Designing a minibinder against a CocE/NonD hydrolase C-terminal domain

An exposed β-strand offers backbone groups that need hydrogen-bond partners, flanked by side chains that may be greasy or charged. A binder must satisfy both at once. That is the problem posed by this target, the C-terminal non-catalytic domain of a CocE/NonD family hydrolase protein from Flavobacteriales. Every structure and binding outcome here is computed, not measured.

Target: MTDNPELVNESIQEKDNSLLFTTDTFEKDTELTGSFSASLNFSVNKKDCDIVAELYQLLPDGKYFLLSSYLNRASYAKDRSKRQLLTPGKKETIPVTGTPFVSKKIEKGSKLLLKIGVKKSPAWQINYGTGKDVSTETIEDAGAPMEIKWYNDSFIEIPLKK

Starting binder: ETFFEAVRDGTLDLDKPDQVIEFTRRNGALIPSADGNLRKVDDDEERLIFDFGLARRFIDEDDPSVRIDDDSLTLVIDF

This is the structural model for those sequences.
């Protein structure tokens, strides 16, 4: 089932809030079956942030297909029932597990794209990272630009079927 | 010889993207992480790893929203 291509293209074009990684072109049909996982090691100059990771297929015809995604509010990453704010500037580790299962053929000529960053979508409540109730934050709360530092010992694993 | 072994023993130079692309192409359609580590989860699965420390060499250094340091990548987000 294909996502709405206009919405997928719009997310890809949001480049000022994310890093974009891409593979080389697949030379053979390959099957992606499973859930991606990650170890995200980062610090941020705020007390909270909404971390997003999106895995796309760039199809041979140039269209994008959203394969899987991860969205989590960092202040709830350790305990979903209890908010624990970040300490600005302090390195944190978030293990990513339990992402949606995917079963998709990655046909020859495709690439995989990984977009990782902070959610900044009009269709989503924006977390400016002040640490207060996010529903009460406004653009005036944004303050200094958010600086999120991704450490080199971060990685993302994507399952491929033999 | 795996991608990871080639990087470790100096056969493959990560600062030469053409070598990385060529090595990846010779090992099939799979594109490993920048350190080339395909880590088996069990006997019938393989994983593609995006390793931030090695993959960062493919990020546009002229992007004003990204700062590249020895141990990290910093993304600057102005809401």
């Amino acid at each position: 089932m294909t996502d709405n291509p206009e919405l997928v293209n719009e997310s890809i074009q949001e480049k000022d809030n994310s890093l974009l990684f891409t593979t080389d072109t697949f030379e053979k049909d390959t099957e992606l079956t499973g859930s991606f996982s990650a170890s995200l090691n980062f610090s941020v100059n705020k007390k909270d942030c909404d971390i997003v990771a999106e895995l796309y297929q760039l199809l041979p015809d140039g269209k994008y297909f959203l394969l899987s995604s991860y969205l989590n509010r960092a202040s709830y990453a350790k305990d979903r029932s209890k908010r624990q704010l970040l300490t600005p500037g302090k390195k944190e580790t978030i293990p990513v597990t339990g992402t949606p299962f995917v079963s998709k053929k990655i046909e020859k000529g495709s690439k995989l794209l990984l977009k990782i960053g902070v959610k900044k979508s009009p269709a989503w409540q924006i977390n400016y990272g002040t640490g207060k109730d996010v529903s009460t934050e406004t653009i005036e709360d944004a303050g200094a630009p958010m600086e999120i530092k991704w450490y080199n010992d971060s990685f993302i694993e994507i399952p491929l079927k033999k | 010889e795996t991608f990871f072994e080639a990087v470790r023993d100096g056969t493959l130079d990560l600062d030469k993207p053409d070598q990385v692309i060529e090595f990846t192409r010779r090992n099939g359609a799979l594109i490993p992480s920048a350190d080339g580590n395909l880590r088996k989860v069990d006997d019938d699965e393989e994983r593609l790893i995006f390793d931030f420390g090695l993959a960062r060499r493919f990020i546009d250094e002229d992007d004003p929203s990204v700062r590249i340091d020895d141990d990290s990548l910093t993304l600057v987000i102005d809401f």

The 79-residue binder begins with its third strand paired along target I156 to L160, and its fifth along target M146 to W150. Each candidate is compared with the reference, the best design so far. Edits always refer to the binder.

1. A29D puts an acid in the first strand, where alanine has no lasting contact with the target. Relative to the reference, the predicted interaction is about as strong. The aspartate only grazes target T22, probably too little to matter, and the edit is dropped.

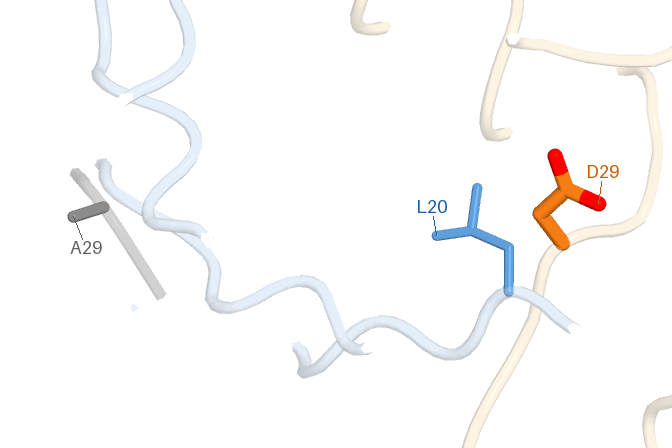
A29D near target L20, with the old side chain gray, the new one orange and target residues blue. Only one of the repeated predictions is pictured each time, with dashes for its possible hydrogen bonds; a bond that most other predictions lack is treated as absent in the text.

2. A29R/F50Q/G53D/T74I changes four positions. Binder A29 is free, F50 rests against target F21, T23, L114 and I158, G53 makes a backbone hydrogen bond to target N152, and T74 touches target E147. The prediction is that these edits weaken binding, so the reference stays. No reliable pose emerges. Polar glutamine seems ill suited to the greasy patch around binder F50, but any of the four could contribute.

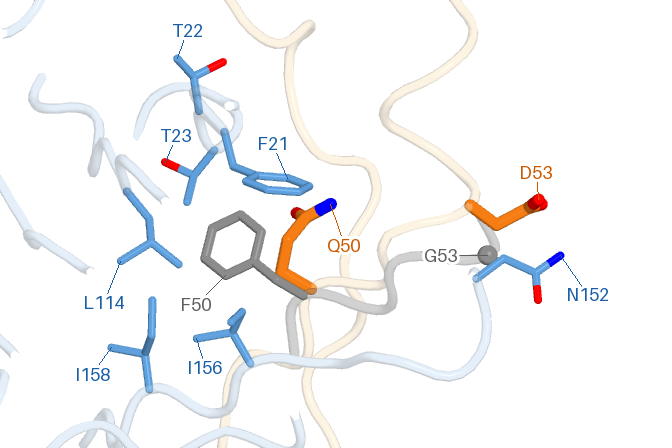
F50Q and G53D with target F21, T23, L114, N152 and I158.

3. D44E lengthens a loop acid that brushes target K162. The variant is predicted to engage the target about as strongly as the reference. The glutamate finds no stable partner, suggesting that extra reach buys nothing here. It is not kept.

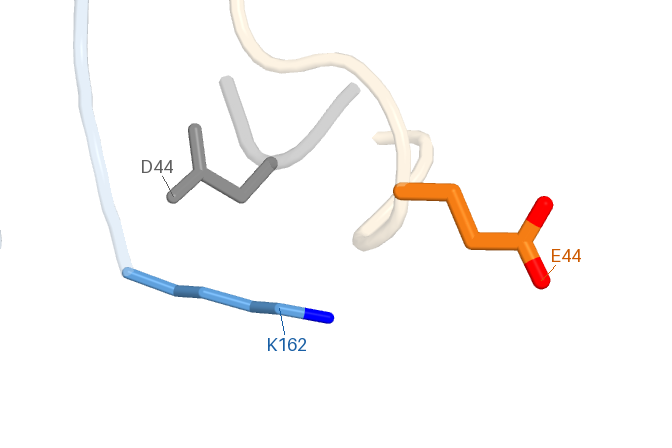
D44E beside target K162.

4. R39T replaces a second-strand arginine that makes no persistent target contact. The binder bearing it is modelled to perform like the reference, which stays. Threonine makes no contact either, so the position appears to lie outside the interface.

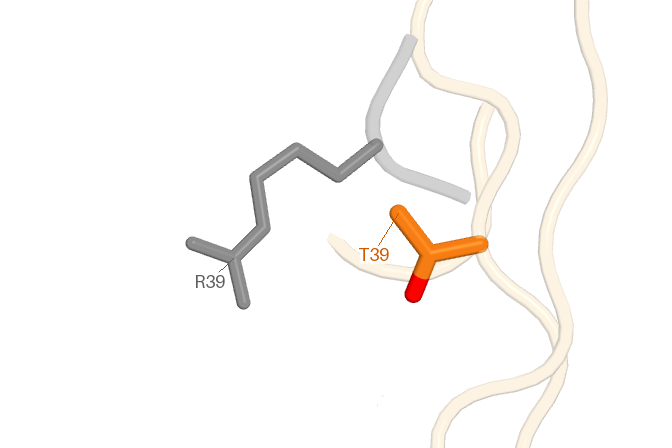
R39T, with no target residue close enough to draw.

5. A29N/E46Q introduces two amides. Binder A29 has no partner, while third-strand E46 pairs with the backbone of target L160 and leans on K162. This variant is a stronger predicted binder and becomes the reference. Binder Q46 keeps the same contacts, N29 gains a backbone hydrogen bond to target D16, and F3 settles against target L20 and L113. A neutral amide may sit beside D16 more comfortably than the earlier aspartate could, although neither edit is tested alone.

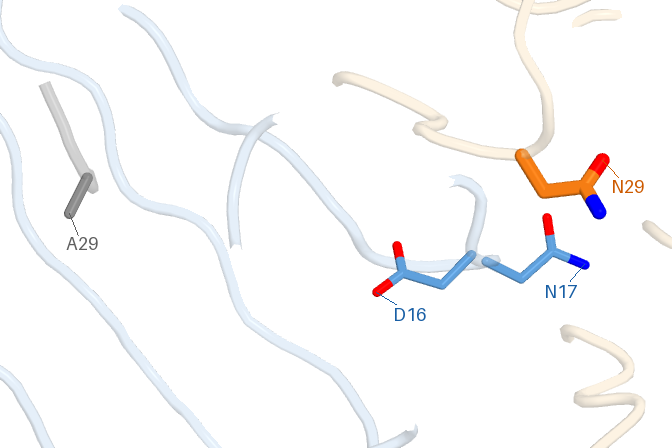
A29N with target D16 and N17.

6. T2D/F4L/L30F/I31T edits the binder's N-terminal end and first strand. T2 touches target Q13, and helical F4 lies against target V8, I12, L58 and Y64. Binder L30 contacts target L20 and K115, while I31 pairs with the backbone of target S18 and L20. With these edits, the binder is expected to bind less avidly, and they are discarded. None of the new residues holds a contact, and binder F3 loses its packing too. Disturbing several hydrophobic side chains together probably loosens this whole flank.

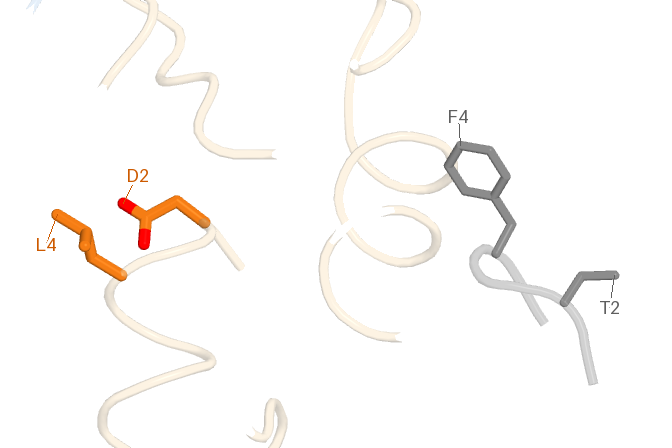
F4L and T2D, with no target residue close enough to draw.

7. D69E extends a fourth-strand acid that just reaches target K149. Relative to the reference, the computed interaction is neither stronger nor weaker, so the edit is set aside. Glutamate also only skims the lysine, and contacts gained elsewhere come with others lost.

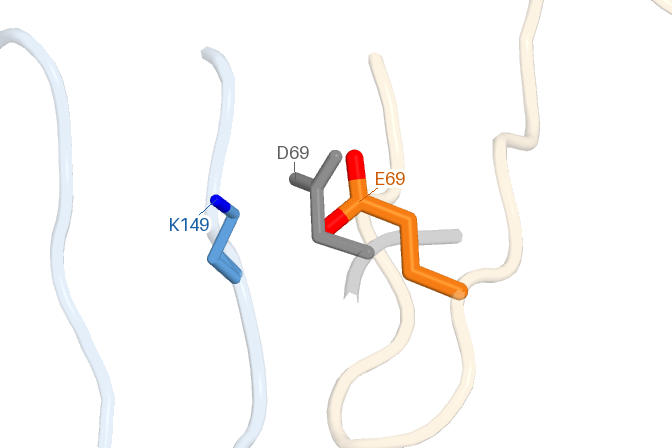
D69E beside target K149.

8. F4L/N29D/F50L/R67D shrinks two aromatics and adds two acids. Binder F4 and F50 occupy their hydrophobic patches, N29 bonds to the backbone of target D16, and R67 forms a salt bridge with target E147. The edits are predicted to weaken binding greatly and are rejected. There is no dependable pose to inspect. Lost packing and acids placed near target acids are both plausible causes, and this candidate cannot separate them.

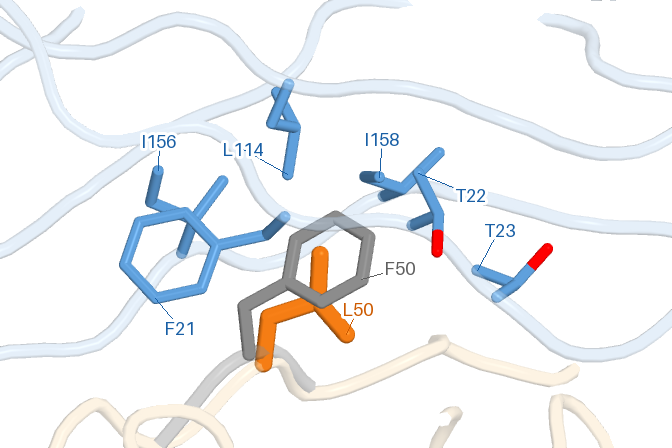
F50L with target F21, T23, L114, I156 and I158.

9. S65P/D69S replaces a loop serine that hydrogen-bonds to target N17, along with the acid near target K149. The variant is modelled to engage the target less strongly than the reference, which stays. Neither new residue keeps a contact. Proline has no hydroxyl and restricts the backbone, and serine lacks the charge to attract lysine, so either edit could be costly.

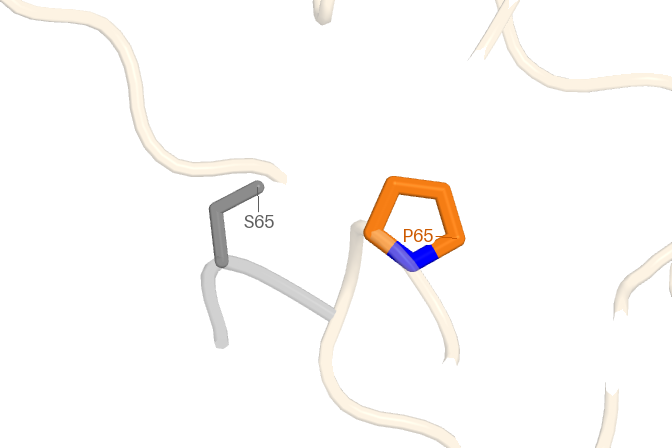
S65P, with no target residue close enough to draw.

10. F3L/D44R/R47Y/D51R alters one aromatic and three charges. Binder F3 nestles against target I12, L20 and L113, and R47 forms a salt bridge with target E157. Binder D44 lightly touches target K161, as D51 does target N152, S154 and F155. The binder bearing these edits is predicted to fall far short of the reference and is discarded. Its pose is too uncertain to interpret, but likely liabilities include the removed salt bridge, reduced packing and an arginine near target lysines.

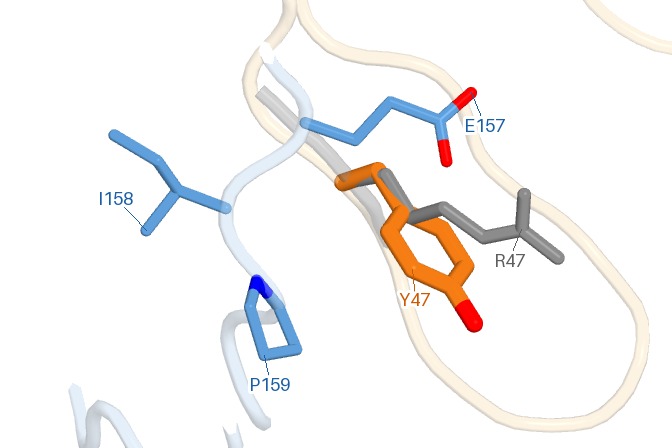
R47Y with target E157, I158 and P159.

11. F50V changes only the third-strand phenylalanine, which contacts target F21, T23, L114, I156 and I158. This variant is a weaker predicted binder and is not kept. Valine retains the backbone bond to target I156 but packs against only F21 and L114, and the pose shifts. Greasiness alone seems insufficient. The patch appears to need the ring's bulk, which also fits the candidates with glutamine and leucine here.

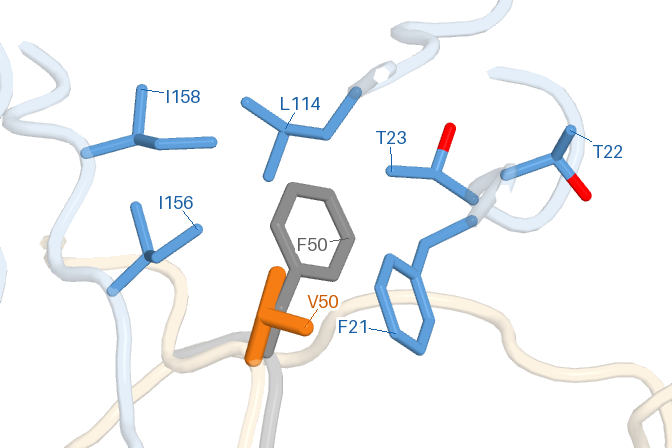
F50V with target F21, T23, L114, I156 and I158.

12. P32L replaces a first-strand proline that grazes target L20. With this edit, the binder is expected to bind more avidly, and it becomes the reference. Leucine only brushes target L20 and T22, while binder R57 gains a hydrogen bond to target N152 and I77 gains packing on target K120 and I148. The local contacts hardly explain the result. Restoring the backbone NH that proline lacks may make a better pairing strand.

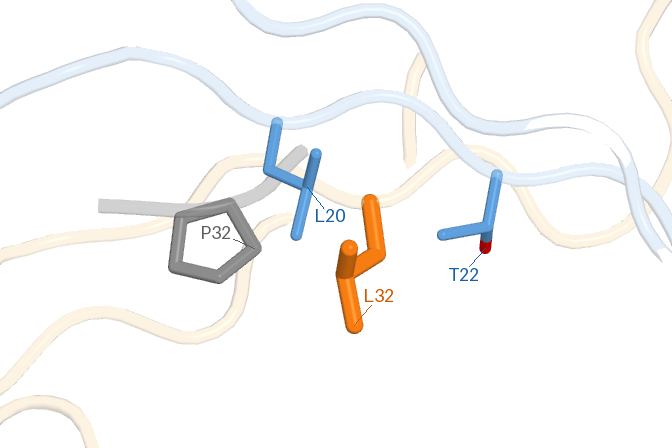
P32L with target L20 and T22.

13. E45R/D69E/L75F/D78E edits the binder's C-terminal half. E45 and D69 lightly touch target L160 and K149, respectively. Fifth-strand L75 rests on target N17 and L19 and pairs with I148, while binder D78 bonds through its backbone to target K120. Relative to the reference, the predicted interaction is stronger, and all four edits are carried forward. Binder R45 and E69 form salt bridges with target E157 and K149, F75 extends its packing to target S18 and W150, and E78 skims target E14 and K120. The third strand also slips by two residues, so binder Q46 now pairs with target I158. Matched charges and fuller packing may both help, though D69E alone made no difference earlier.

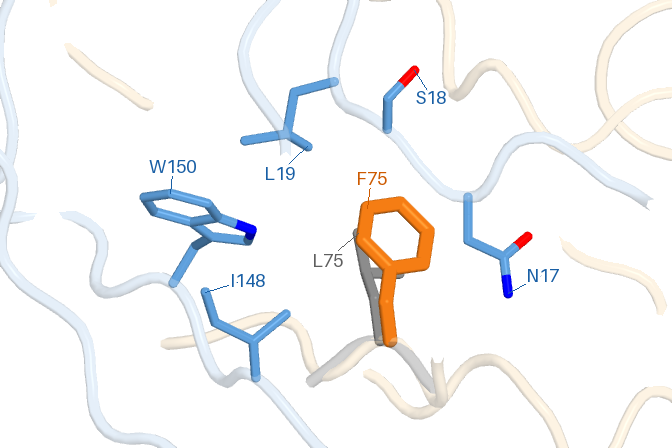
L75F with target N17, S18, L19, I148 and W150.

14. Q46E/D70E changes the glutamine that pairs with target I158 and touches L160, plus a loop acid grazing target N152. These edits are predicted to weaken binding, so the reference stays. Both glutamates keep the old contacts, yet binder R25, N27 and N29 lose backbone bonds to target K15 and D16. The local contacts do not explain that distant loss.

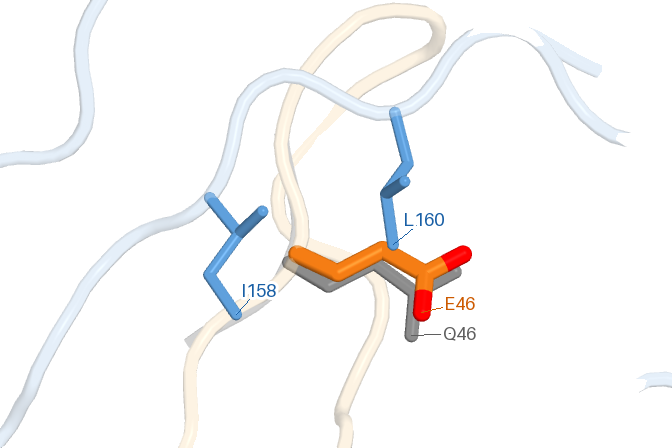
Q46E with target I158 and L160.

15. R47Q/E78Y replaces the arginine that packs against target F155 and bridges to E157, and the glutamate near target E14 and K120. The variant is predicted to engage the target less strongly than the reference and is dropped. Binder Q47 only brushes target E157 and I158, Y78 leans on target K15, and the third strand returns to its earlier register. Losing the salt bridge is a likely cause, although the tyrosine may contribute.

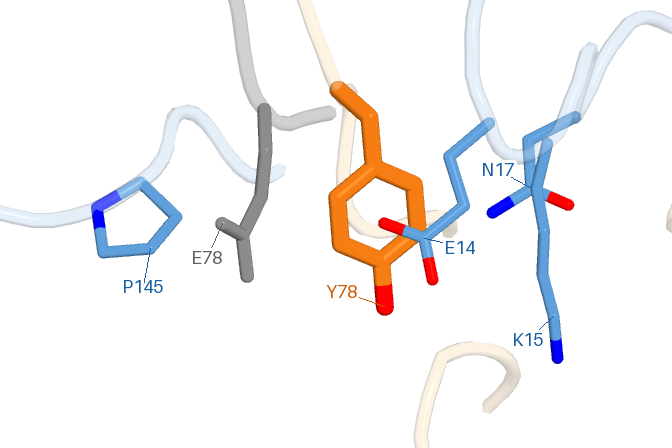
E78Y with target E14, K15, N17 and P145.

The best design is candidate 13, carrying A29N/P32L/E45R/E46Q/D69E/L75F/D78E. It is predicted to bind far better than the start, with a confidently modelled interface.

Final binder: ETFFEAVRDGTLDLDKPDQVIEFTRRNGNLILSADGNLRKVDDDRQRLIFDFGLARRFIDEDDPSVRIEDDSLTFVIEF

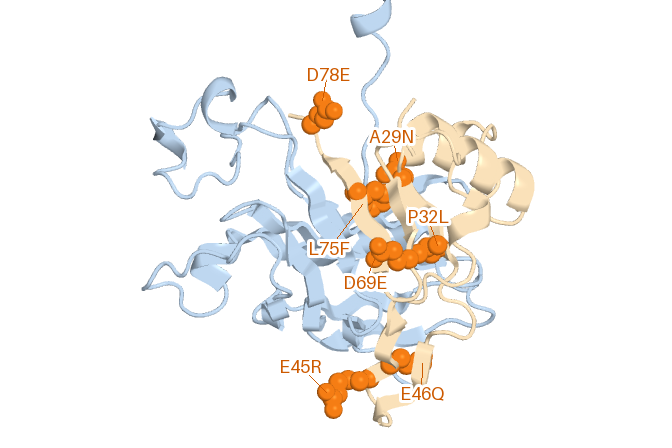
The final complex, with the target pale blue, the binder pale orange and side chains that differ from the start as orange spheres.

The predictions favor a binder that pairs backbones along three stretches of the target: D16 to T22, S154 to L160, and M146 to N152. Binder position 32 does better with leucine than proline, and the best design has neutral amides at 29 and 46.

Large hydrophobic side chains appear to anchor those strands. The clearest case is binder F50, which finally lies against target L19, F21, L40 and I156. The best model also places binder F3 and F4 against target L113, F52 and F75 against target L19 and W150, and F79 against target I126, Y128 and M146.

Around them, the predictions favor complementary polar groups: binder R45 and R47 for target E157, R67 for target E147, E69 for target K149, and S65 for target N17. Avoid shrinking binder F50. On the weaker evidence of combined edits, also avoid trimming F3 or F4, disturbing L30 and I31, placing proline at 65, or removing the arginines that face target acids.